# A minibinder on the strands and loops of an aminomethyl transferase family protein

The surface covered by the binder consisted of several strands, the loops beside them and a short stretch of helix. It offered nonpolar side chains for packing, interspersed with polar side chains and exposed backbone for hydrogen bonding. It belonged to an aminomethyl transferase family protein from a Deltaproteobacteria bacterium.

Target sequence: MAKQSPLADFHRSNGAVFTERDGWLLPIHFGNADAEYNAVRSTAGLIDHCNRGLLQFTGPDRLSFLQGMLSNDLRDIKPGEGQYATVLTQQGKVLGDVRVLRSDNSFYLDLWEVIKDKIVEHLNRYLVADEVEIADRSEGYGILSLQGPQSTGLLRKLVGQAELPGRPAQHVIVNVDGANICVVQDSHTGELGFDLIIPVLALQNVAQRATDAGKQFSTVWVGEEAQNILRIEAGIPRYGVDFTEDNLLLESGLNDAVSFTKGCYLGQEVIERIRSRGHVNKKLVGFLLDGQGPARASALIYASDKEVGNVTSSVWSPGLGRPIALGYVHREFWAAGTKLFIKHDGDLVPATVADLPFLRATDETVSSP

The 66-residue minibinder began as: SDIIKKLTIDELREEIEIVLEEVEEENAEAAERGELPGGGRYDITPQSPLQMLNMELQHELQQKLQ

Here is the predicted structure of the unmutated complex.
């Protein structure tokens, strides 16, 4: 039985059409996916991240434990700051990506809800002597996101003159209508954005307030269809789609999730072997397609008659006016401009390797910088 | 909570107005100490008892308006 957002009825009243993804009933769109895409690119869109989980780590050993379990360096993170990281097995397989948020007495991990139980089970296996408590806060909180070039202005309508975060994963606590809300600076679309971590009892009120404030900006709620287009245009890989346990961390473009200068952590040996060798054998890259529509996931990529990679994600890009894809390609063929073919329904569609991101923040790349 | 569910929309609006004023006073006092009510400056999860009451009232109002 699919899980539902606490806002599911609110979304129905706002025109949501639902789809099932990873055990969640999610809005695919709110009536017009093209308008939703355009709102994020020109003003701002609202996203319900009900499919994210939140884990709290308390206790005196919380830093040393997480420092040993995560791929990035947490030692210099101050309260109000955070860090993107991954959780690896001892063999270097990626169990998931996480956003670390440091508070005064806790660390929080924000992660896809679908991988949450796997991550908790994994962490508990290594939690032997450390004085750390892991608490699952996911059902007590909802996460909404404001994404687009006008997100700061929209957020100001909710929070007034409160100091706002200015760096990725930086966060502050603000009061909205008598509730403490955590505001995190982060982009899920390539555009400027902020996430709001909201106590579940305040969630519908804040969603209503954001909807009302958004009228000034022509803001709309944004479903999975537009979100997927935006993240792919931004070159943002998604765990379970563009990378899994079957991929090496460094081949998936997640270098900002890894510290090469920290002390020991679980799975480090594999990461350091690749770094010392100086290269990976395949890499997640972008593709511009000449066909009429997107490729299928897992479509094979060819150089002449040789299989050299596979597609992981593909969409029609409104910003580029053509189909685009993310996928892995062997080292010999990953240079931007390389001409390849993607197998699509028995046909070979010409494709050109492109650097990521396809589009940068604010939609200036099509007409001018 | 059972008492809150028995309130009418008008009664909920009145209680919210009163409680929000009290929360604002609580916030102002905490700010003089460089803190937030219910917890440290960056603590995501704590809410004061007054903030919890406010959220319960506002949640019930939204349920009745739905």
């Amino acid at each position: 039985m699919a899980k539902q957002s606490p806002l599911a009825d609110f979304h129905r009243s706002n025109g949501a059409v639902f789809t099932e993804r990873d055990g969640w009933l999610l809005p695919i769109h709110f009536g017009n996916a093209d308008a939703e895409y355009n709102a994020v690119r020109s003003t701002a869109g609202l996203i319900d991240h009900c499919n994210r989980g939140l884990l709290q780590f308390t206790g005196p050993d919380r830093l040393s434990f997480l420092q040993g379990m995560l791929s990035n360096d947490l030692r210099d993170i101050k309260p109000g700051e955070g860090q993107y990281a991954t959780v690896l097995t001892q063999q270097g397989k990626v169990l998931g990506d996480v956003r670390v948020l440091r508070s005064d007495n806790s660390f929080y991990l924000d992660l896809w809800e679908v991988i949450k139980d796997k991550i908790v089970e994994h962490l508990n296996r290594y939690l032997v002597a450390d004085e750390v408590e892991i608490a699952d806060r996911s059902e007590g909180y909802g996460i909404l996101s404001l994404q687009g070039p006008q997100s700061t202005g929209l957020l100001r309508k909710l929070v007034g003159q409160a100091e706002l975060p200015g760096r990725p994963a930086q966060h502050v606590i603000v009061n909205v209508d008598g509730a403490n809300i955590c505001v995190v600076q982060d982009s899920h679309t390539g555009e400027l954005g902020f996430d709001l971590i909201i106590p579940v009892l305040a969630l519908q009120n804040v969603a209503q307030r954001a909807t009302d404030a958004g009228k000034q900006f022509s803001t709309v709620w944004v479903g999975e269809e537009a979100q997927n287009i935006l993240r792919i245009e931004a070159g943002i890989p998604r765990y379970g789609v563009d990378f899994t346990e079957d991929n090496l961390l460094l081949e998936s473009g997640l270098n900002d999730a890894v510290s090469f200068t920290k002390g020991c952590y679980l799975g480090q040996e594999v990461i350091e072997r690749i770094r010392s060798r100086g290269h990976v054998n395949k890499k997640l890259v972008g593709f511009l397609l000449d066909g009429q529509g997107p490729a299928r996931a897992s479509a094979l990529i060819y150089a002449s008659d040789k299989e050299v990679g596979n597609v992981t994600s593909s969409v029609w890009s409104p910003g580029l006016g053509r189909p685009i894809a993310l996928g892995y390609v062997h080292r010999e063929f990953w240079a931007a401009g390389t001409k390849l073919f993607i197998k699509h329904d028995g046909d070979l569609v010409p494709a050109t390797v492109a650097d990521l991101p396809f589009l940068r923040a604010t939609d200036e790349t099509v007409s001018s910088p | 909570s059972d008492i809150i569910k028995k309130l009418t929309i008008d009664e909920l609006r009145e209680e919210i107005e009163i409680v929000l004023e009290e929360v604002e006073e609580e916030n102002a006092e905490a700010a003089e100490r460089g803190e937030l009510p219910g917890g440290g400056r960056y603590d995501i999860t704590p809410q004061s008892p007054l903030q919890m009451l406010n959220m319960e009232l506002q949640h019930e109002l939204q349920q009745k308006l739905q």

All structures and binding effects described here came from computation rather than experiment. Each mutant was made from, and compared with, the best design up to that point, called the parent sequence.

## The third helix and the loop before it

The mutant N54->E/Q66->N altered two binder positions. N54, in the third helix, had hydrogen-bonded to the backbone of target D177, while the terminal Q66 only grazed target D9, F10 and Q204. Predicted affinity decreased sharply, and no reliable bound arrangement emerged. A glutamate near the acidic target D177 may have been repelled, although neither mutation was tested alone.

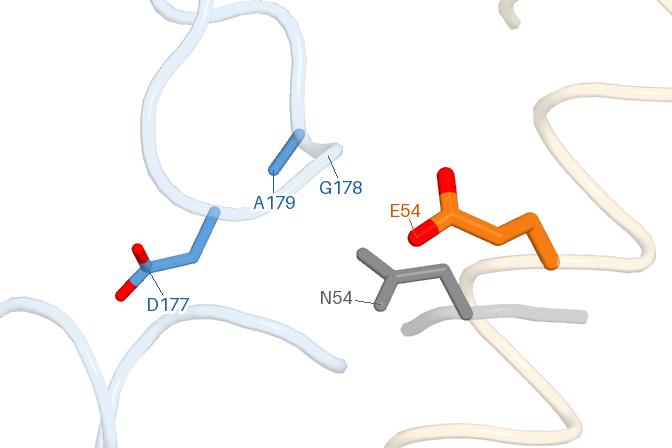
N54->E beside target D177, G178 and A179, with the old side chain in gray, the new one in orange and target residues in blue. Each close-up shows one of several predicted models, with close polar atoms joined by dashes; the text counts only contacts that most of the models share.

M55->F replaced a methionine on the same helix that lay against target A179, P199 and A202. The mutation was predicted to be severely damaging. The binder could not be placed with confidence, perhaps because a rigid ring could not fit where the flexible methionine had.

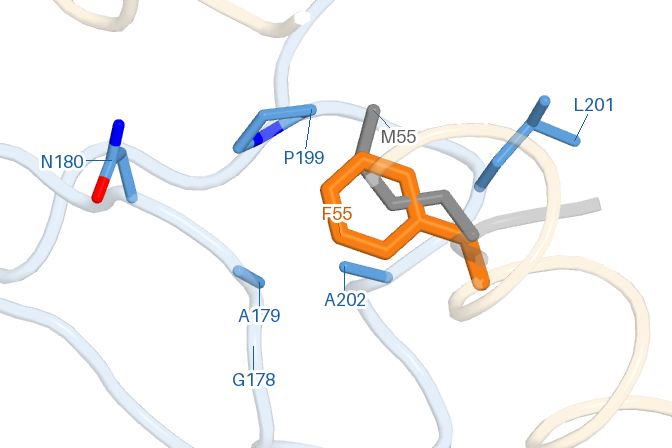
M55->F among target A179, P199, L201 and A202.

In the binder's loop, P46->A changed a residue whose backbone hydrogen-bonded to target N180. This was predicted to strengthen binding, and A46 entered the parent sequence. The bond persisted, and contacts appeared elsewhere: binder I44 reached target L101, binder M55 met target L201, and binder N54 bonded to the backbone of target G178. Removing the proline ring probably let the loop and helix settle differently.

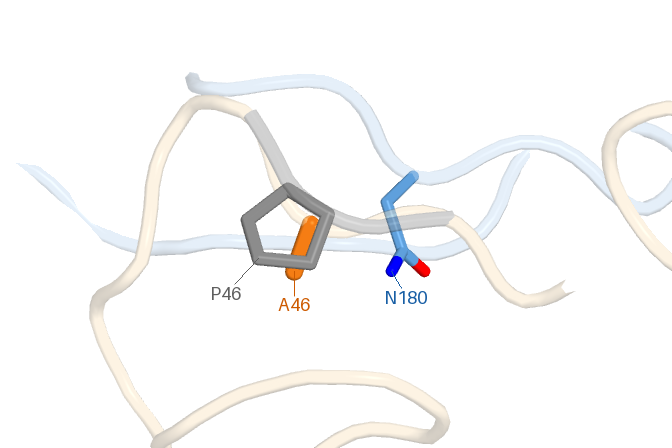
P46->A next to target N180.

Binder Q51, in the third helix, also hydrogen-bonded to target N180. With Q51->R, predicted affinity was lower. The arginine bonded to target N175 instead and rested against target G178 and N180, while binder residues 41 to 43 lost contacts with target D104. The longer side chain may have shifted the binder at the loop's expense.

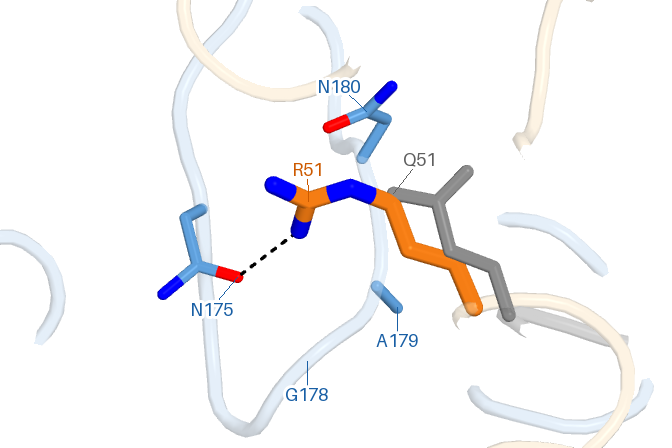
Q51->R with target N175, G178 and N180.

I44->K/A46->E introduced two charges into the binder's loop. I44 had nestled among target L101, Y108, C182 and I197, and the backbone of A46 had bonded to target N180. The pair was predicted to weaken binding greatly and yielded no dependable model of the complex. Placing lysine in a nonpolar pocket was a likely cost, though the glutamate may have contributed.

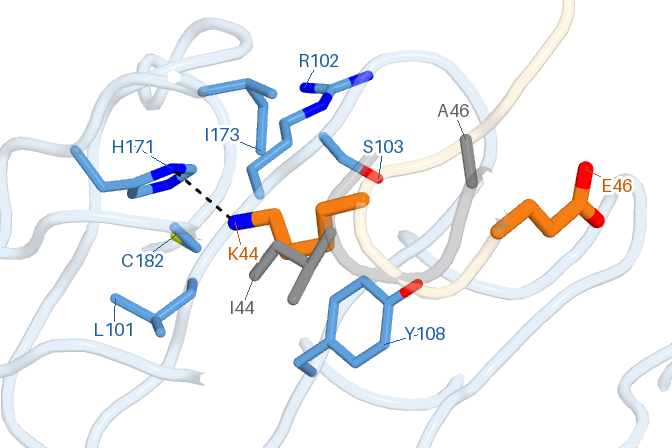
I44->K/A46->E with target L101, Y108, I173 and C182.

H59->D changed a third-helix residue that leaned on target L201. It was predicted to impair binding. The aspartate still touched the leucine, but the backbone of binder T45 lost its bond to target Y141. A carboxylate, which is costly to shield from water, was probably a poor partner for leucine.

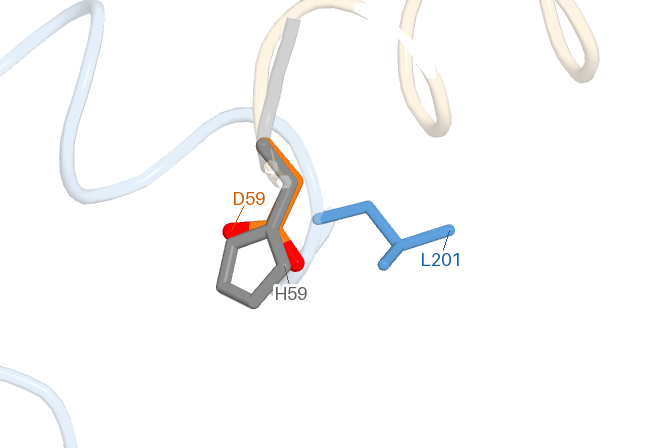
H59->D beside target L201.

## Around the target's tyrosines and aspartate-bearing loops

I44->A/T45->F moved bulk one position along the binder's loop. I44 had filled the nonpolar pocket, while T45 had hydrogen-bonded to target Y108 and Y141 and touched target R137. Predicted affinity decreased. The phenylalanine reached target L54, Y108, Y141, C182 and I197, and the alanine touched target I173. The ring thus took over part of the pocket, but apparently did not make up for the missing isoleucine and the lost hydrogen bonding to target Y108.

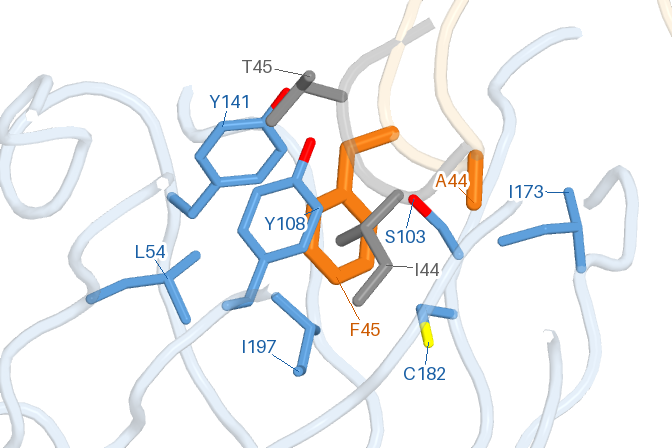
I44->A/T45->F among target L54, Y108, Y141, I173, C182 and I197.

N54->S shortened the binder side chain that bonded to the backbone of target D177 and G178. The mutation was predicted to be tolerated, with essentially no change, and the parent sequence was retained. Serine only brushed those residues, while binder N27 and Q62 gained bonds to target N175 and N205, respectively. The asparagine's bonds were seemingly either dispensable or offset by these gains.

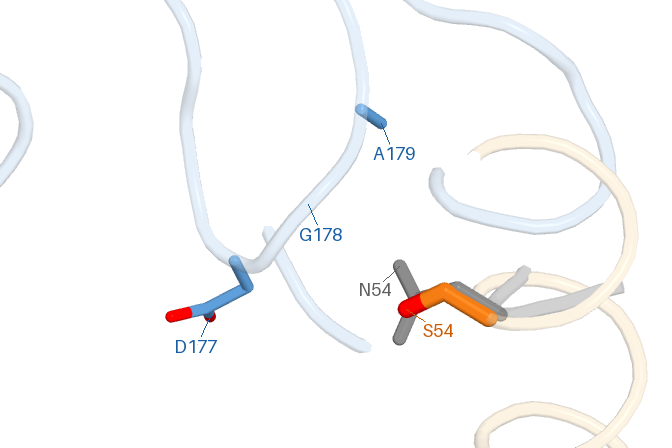
N54->S near target D177, G178 and A179.

Y42->R removed a ring in the binder's loop that lay against target P79, G80, S103 and D104. Predicted affinity was lower for this mutant. Arginine maintained backbone bonding to target D104 but none of that packing, and its binder neighbors R41 and D43 lost their backbone bonds to the same aspartate. No salt bridge formed, and the ring's shape appeared more useful here than a complementary charge.

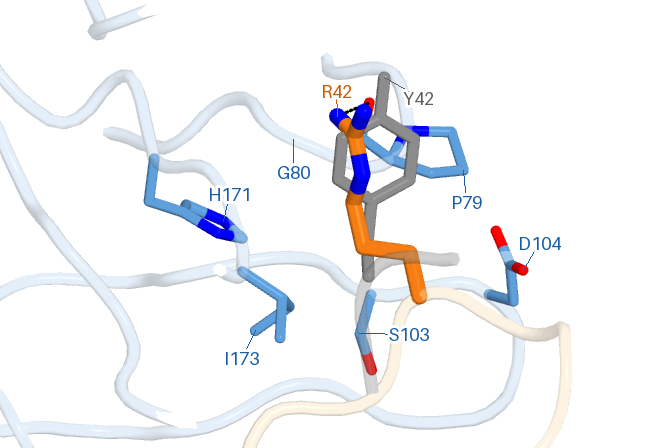
Y42->R with target P79, G80, S103 and D104.

In L20->I/A46->M, the leucine of the binder's second helix had scarcely reached target D177 and G178, and the alanine had bonded through its backbone to target N180. The combination was predicted to weaken binding. Binder I20 remained marginal and M46 kept the bond, but the loop's contacts around target D104 were rearranged. The larger residue at position 46 may have disturbed the loop, though the contacts gave no clear explanation.

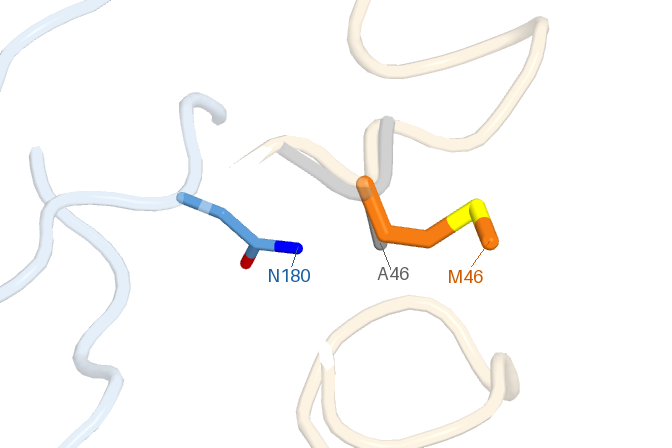
A46->M next to target N180.

V23->Q/T45->W replaced a second-helix valine resting on target G178 and the loop threonine held by target Y108, R137 and Y141. A large decrease in predicted affinity followed. The glutamine bonded to the backbone of target G178, and the tryptophan to target Q56 and Y108. However, the backbone at binder position 45 no longer bonded to either tyrosine, and binder I44 left target L101. The bulky indole may have displaced the loop.

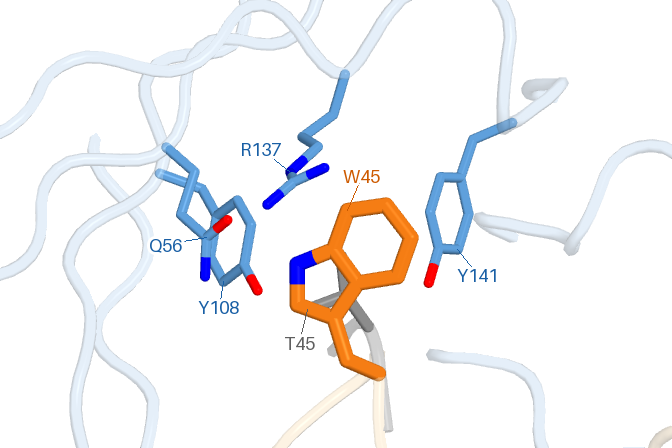
T45->W among target Q56, Y108, R137 and Y141.

I44->Y/Q58->R changed the binder's pocket-filling isoleucine and a third-helix glutamine bonded to the backbone of target D177. Together they were predicted to impair binding severely. Arginine preserved that bond, and tyrosine contacted target L54, Y108, I173, C182 and I197, but binder T45 lost its backbone bonds to target Y108 and Y141. An overfilled pocket pushing the neighboring backbone away was one plausible cause.

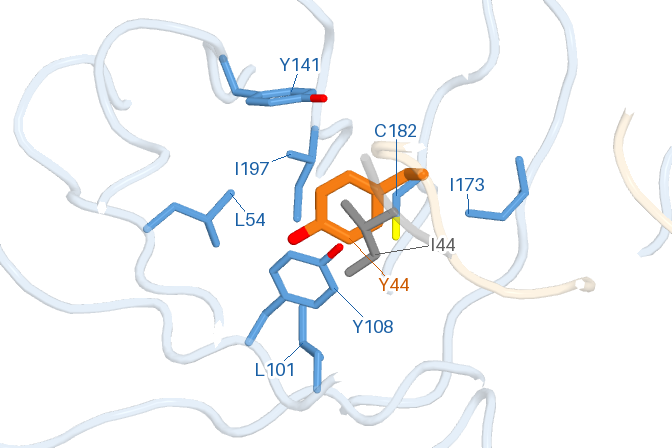
I44->Y among target L54, L101, Y108, I173, C182 and I197.

## From the target's helix to its strands

E22->A/H59->Y combined a mutation at binder E22, which had no persistent target contact, with one at the histidine against target L201. Predicted affinity increased, and both mutations joined the parent sequence. The alanine remained out of contact, the tyrosine lay on the leucine, and binder N27 gained a bond to target N175. A larger aromatic face probably suited leucine, consistent with the earlier aspartate result, but alanine's preference for helices may also have helped.

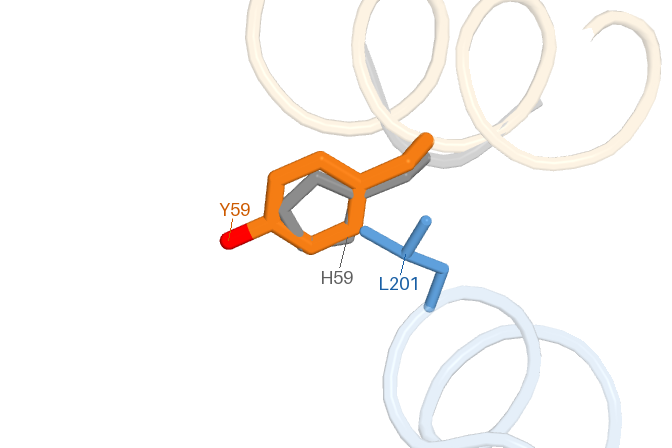
H59->Y beside target L201.

V23->Q/T45->W was then made in this new parent sequence, where the valine still touched target G178 and the threonine still engaged target Y108, R137 and Y141. Again the pair was predicted to be highly damaging. Glutamine stayed against target G178 and tryptophan bonded to target Q56 and Y108, but the backbone bonds of binder position 45 vanished, as did the contact of binder I44 with target L101. The repetition suggested a local misfit that changes elsewhere had not relieved.

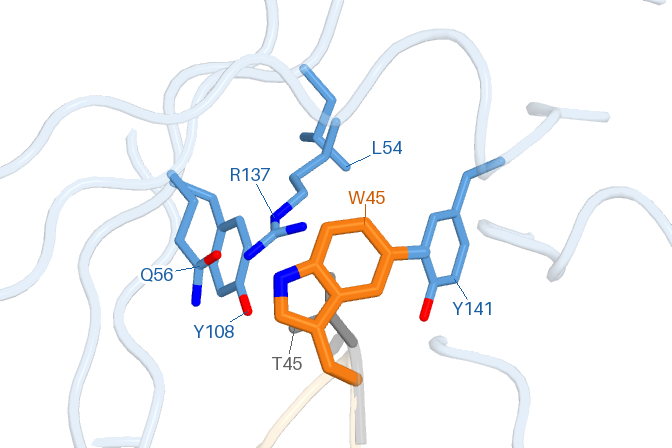
T45->W with target L54, Q56, Y108, R137 and Y141.

L36->P/T45->D replaced a binder loop leucine lying on target I173 and the same threonine between target Y108, R137 and Y141. This mutant was predicted to improve binding and became the parent sequence. Aspartate formed a salt bridge with target R137, hydrogen-bonded to target Q56 and Y108, and retained the backbone bond to target Y141. Binder P36 made no lasting contact, but its neighbor P37 settled onto target I173, V174 and N175. Either the compact, complementary charge or the reshaped loop could have supplied the gain, as could both.

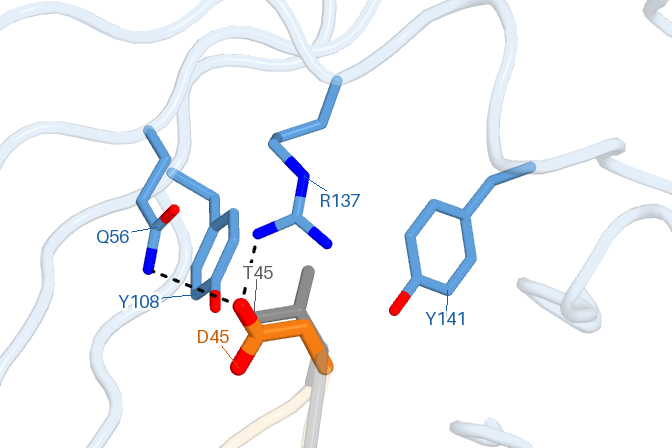
T45->D among target Q56, Y108, R137 and Y141.

P37->A/A46->L changed that binder proline on target I173, V174 and N175, along with the loop alanine; both had made backbone bonds to target N180. Predicted affinity was much lower. The bonds survived, but binder A37 lacked the proline's packing, and binder Y42 lost bonds to the backbone of target D104 and H171. Lost packing, added bulk at position 46, or both may have unsettled the loop.

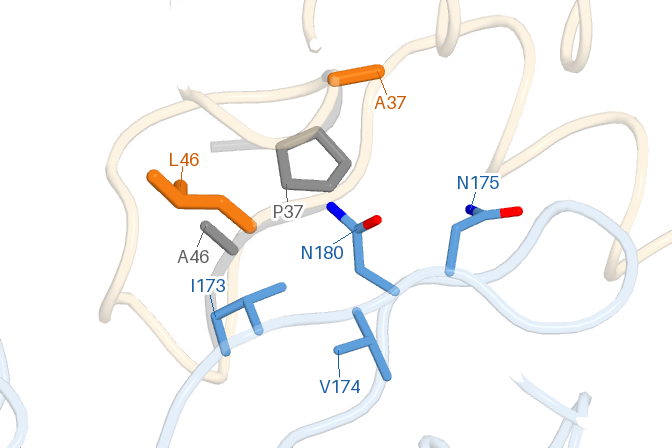
P37->A/A46->L with target I173, V174, N175 and N180.

## The interface as a whole

The best design carried E22->A/L36->P/T45->D/P46->A/H59->Y. Its interface was modelled with confidence, and its predicted affinity was far higher than that of the starting design.

Final sequence: SDIIKKLTIDELREEIEIVLEAVEEENAEAAERGEPPGGGRYDIDAQSPLQMLNMELQYELQQKLQ

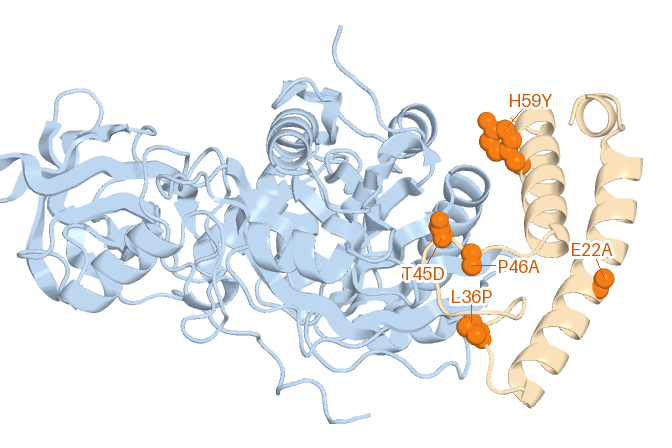
The final complex, with the target in pale blue, the binder in pale orange and side chains that differ from the start as orange spheres.

The predictions favored a closely fitted binder loop: proline at 37 against a target strand, an aromatic ring at 42, isoleucine at 44 in the nonpolar pocket, a compact acidic residue at 45 beside target R137, and alanine at 46. Along the binder's third helix, they favored glutamine at 51 for target N180, flexible methionine at 55 and an aromatic residue at 59 on target L201, while position 54 tolerated serine.

They disfavored arginine at binder position 42 or 51, phenylalanine at 55 and aspartate at 59. Charge at 44, rings at 44 or 45 and long side chains at 46 also fared poorly, although that evidence, like the support for P37, D45 and Y59, came from paired mutations. Overall, the predictions favored side chains that suited their site while preserving the loop's backbone bonds to target Y141 and N180.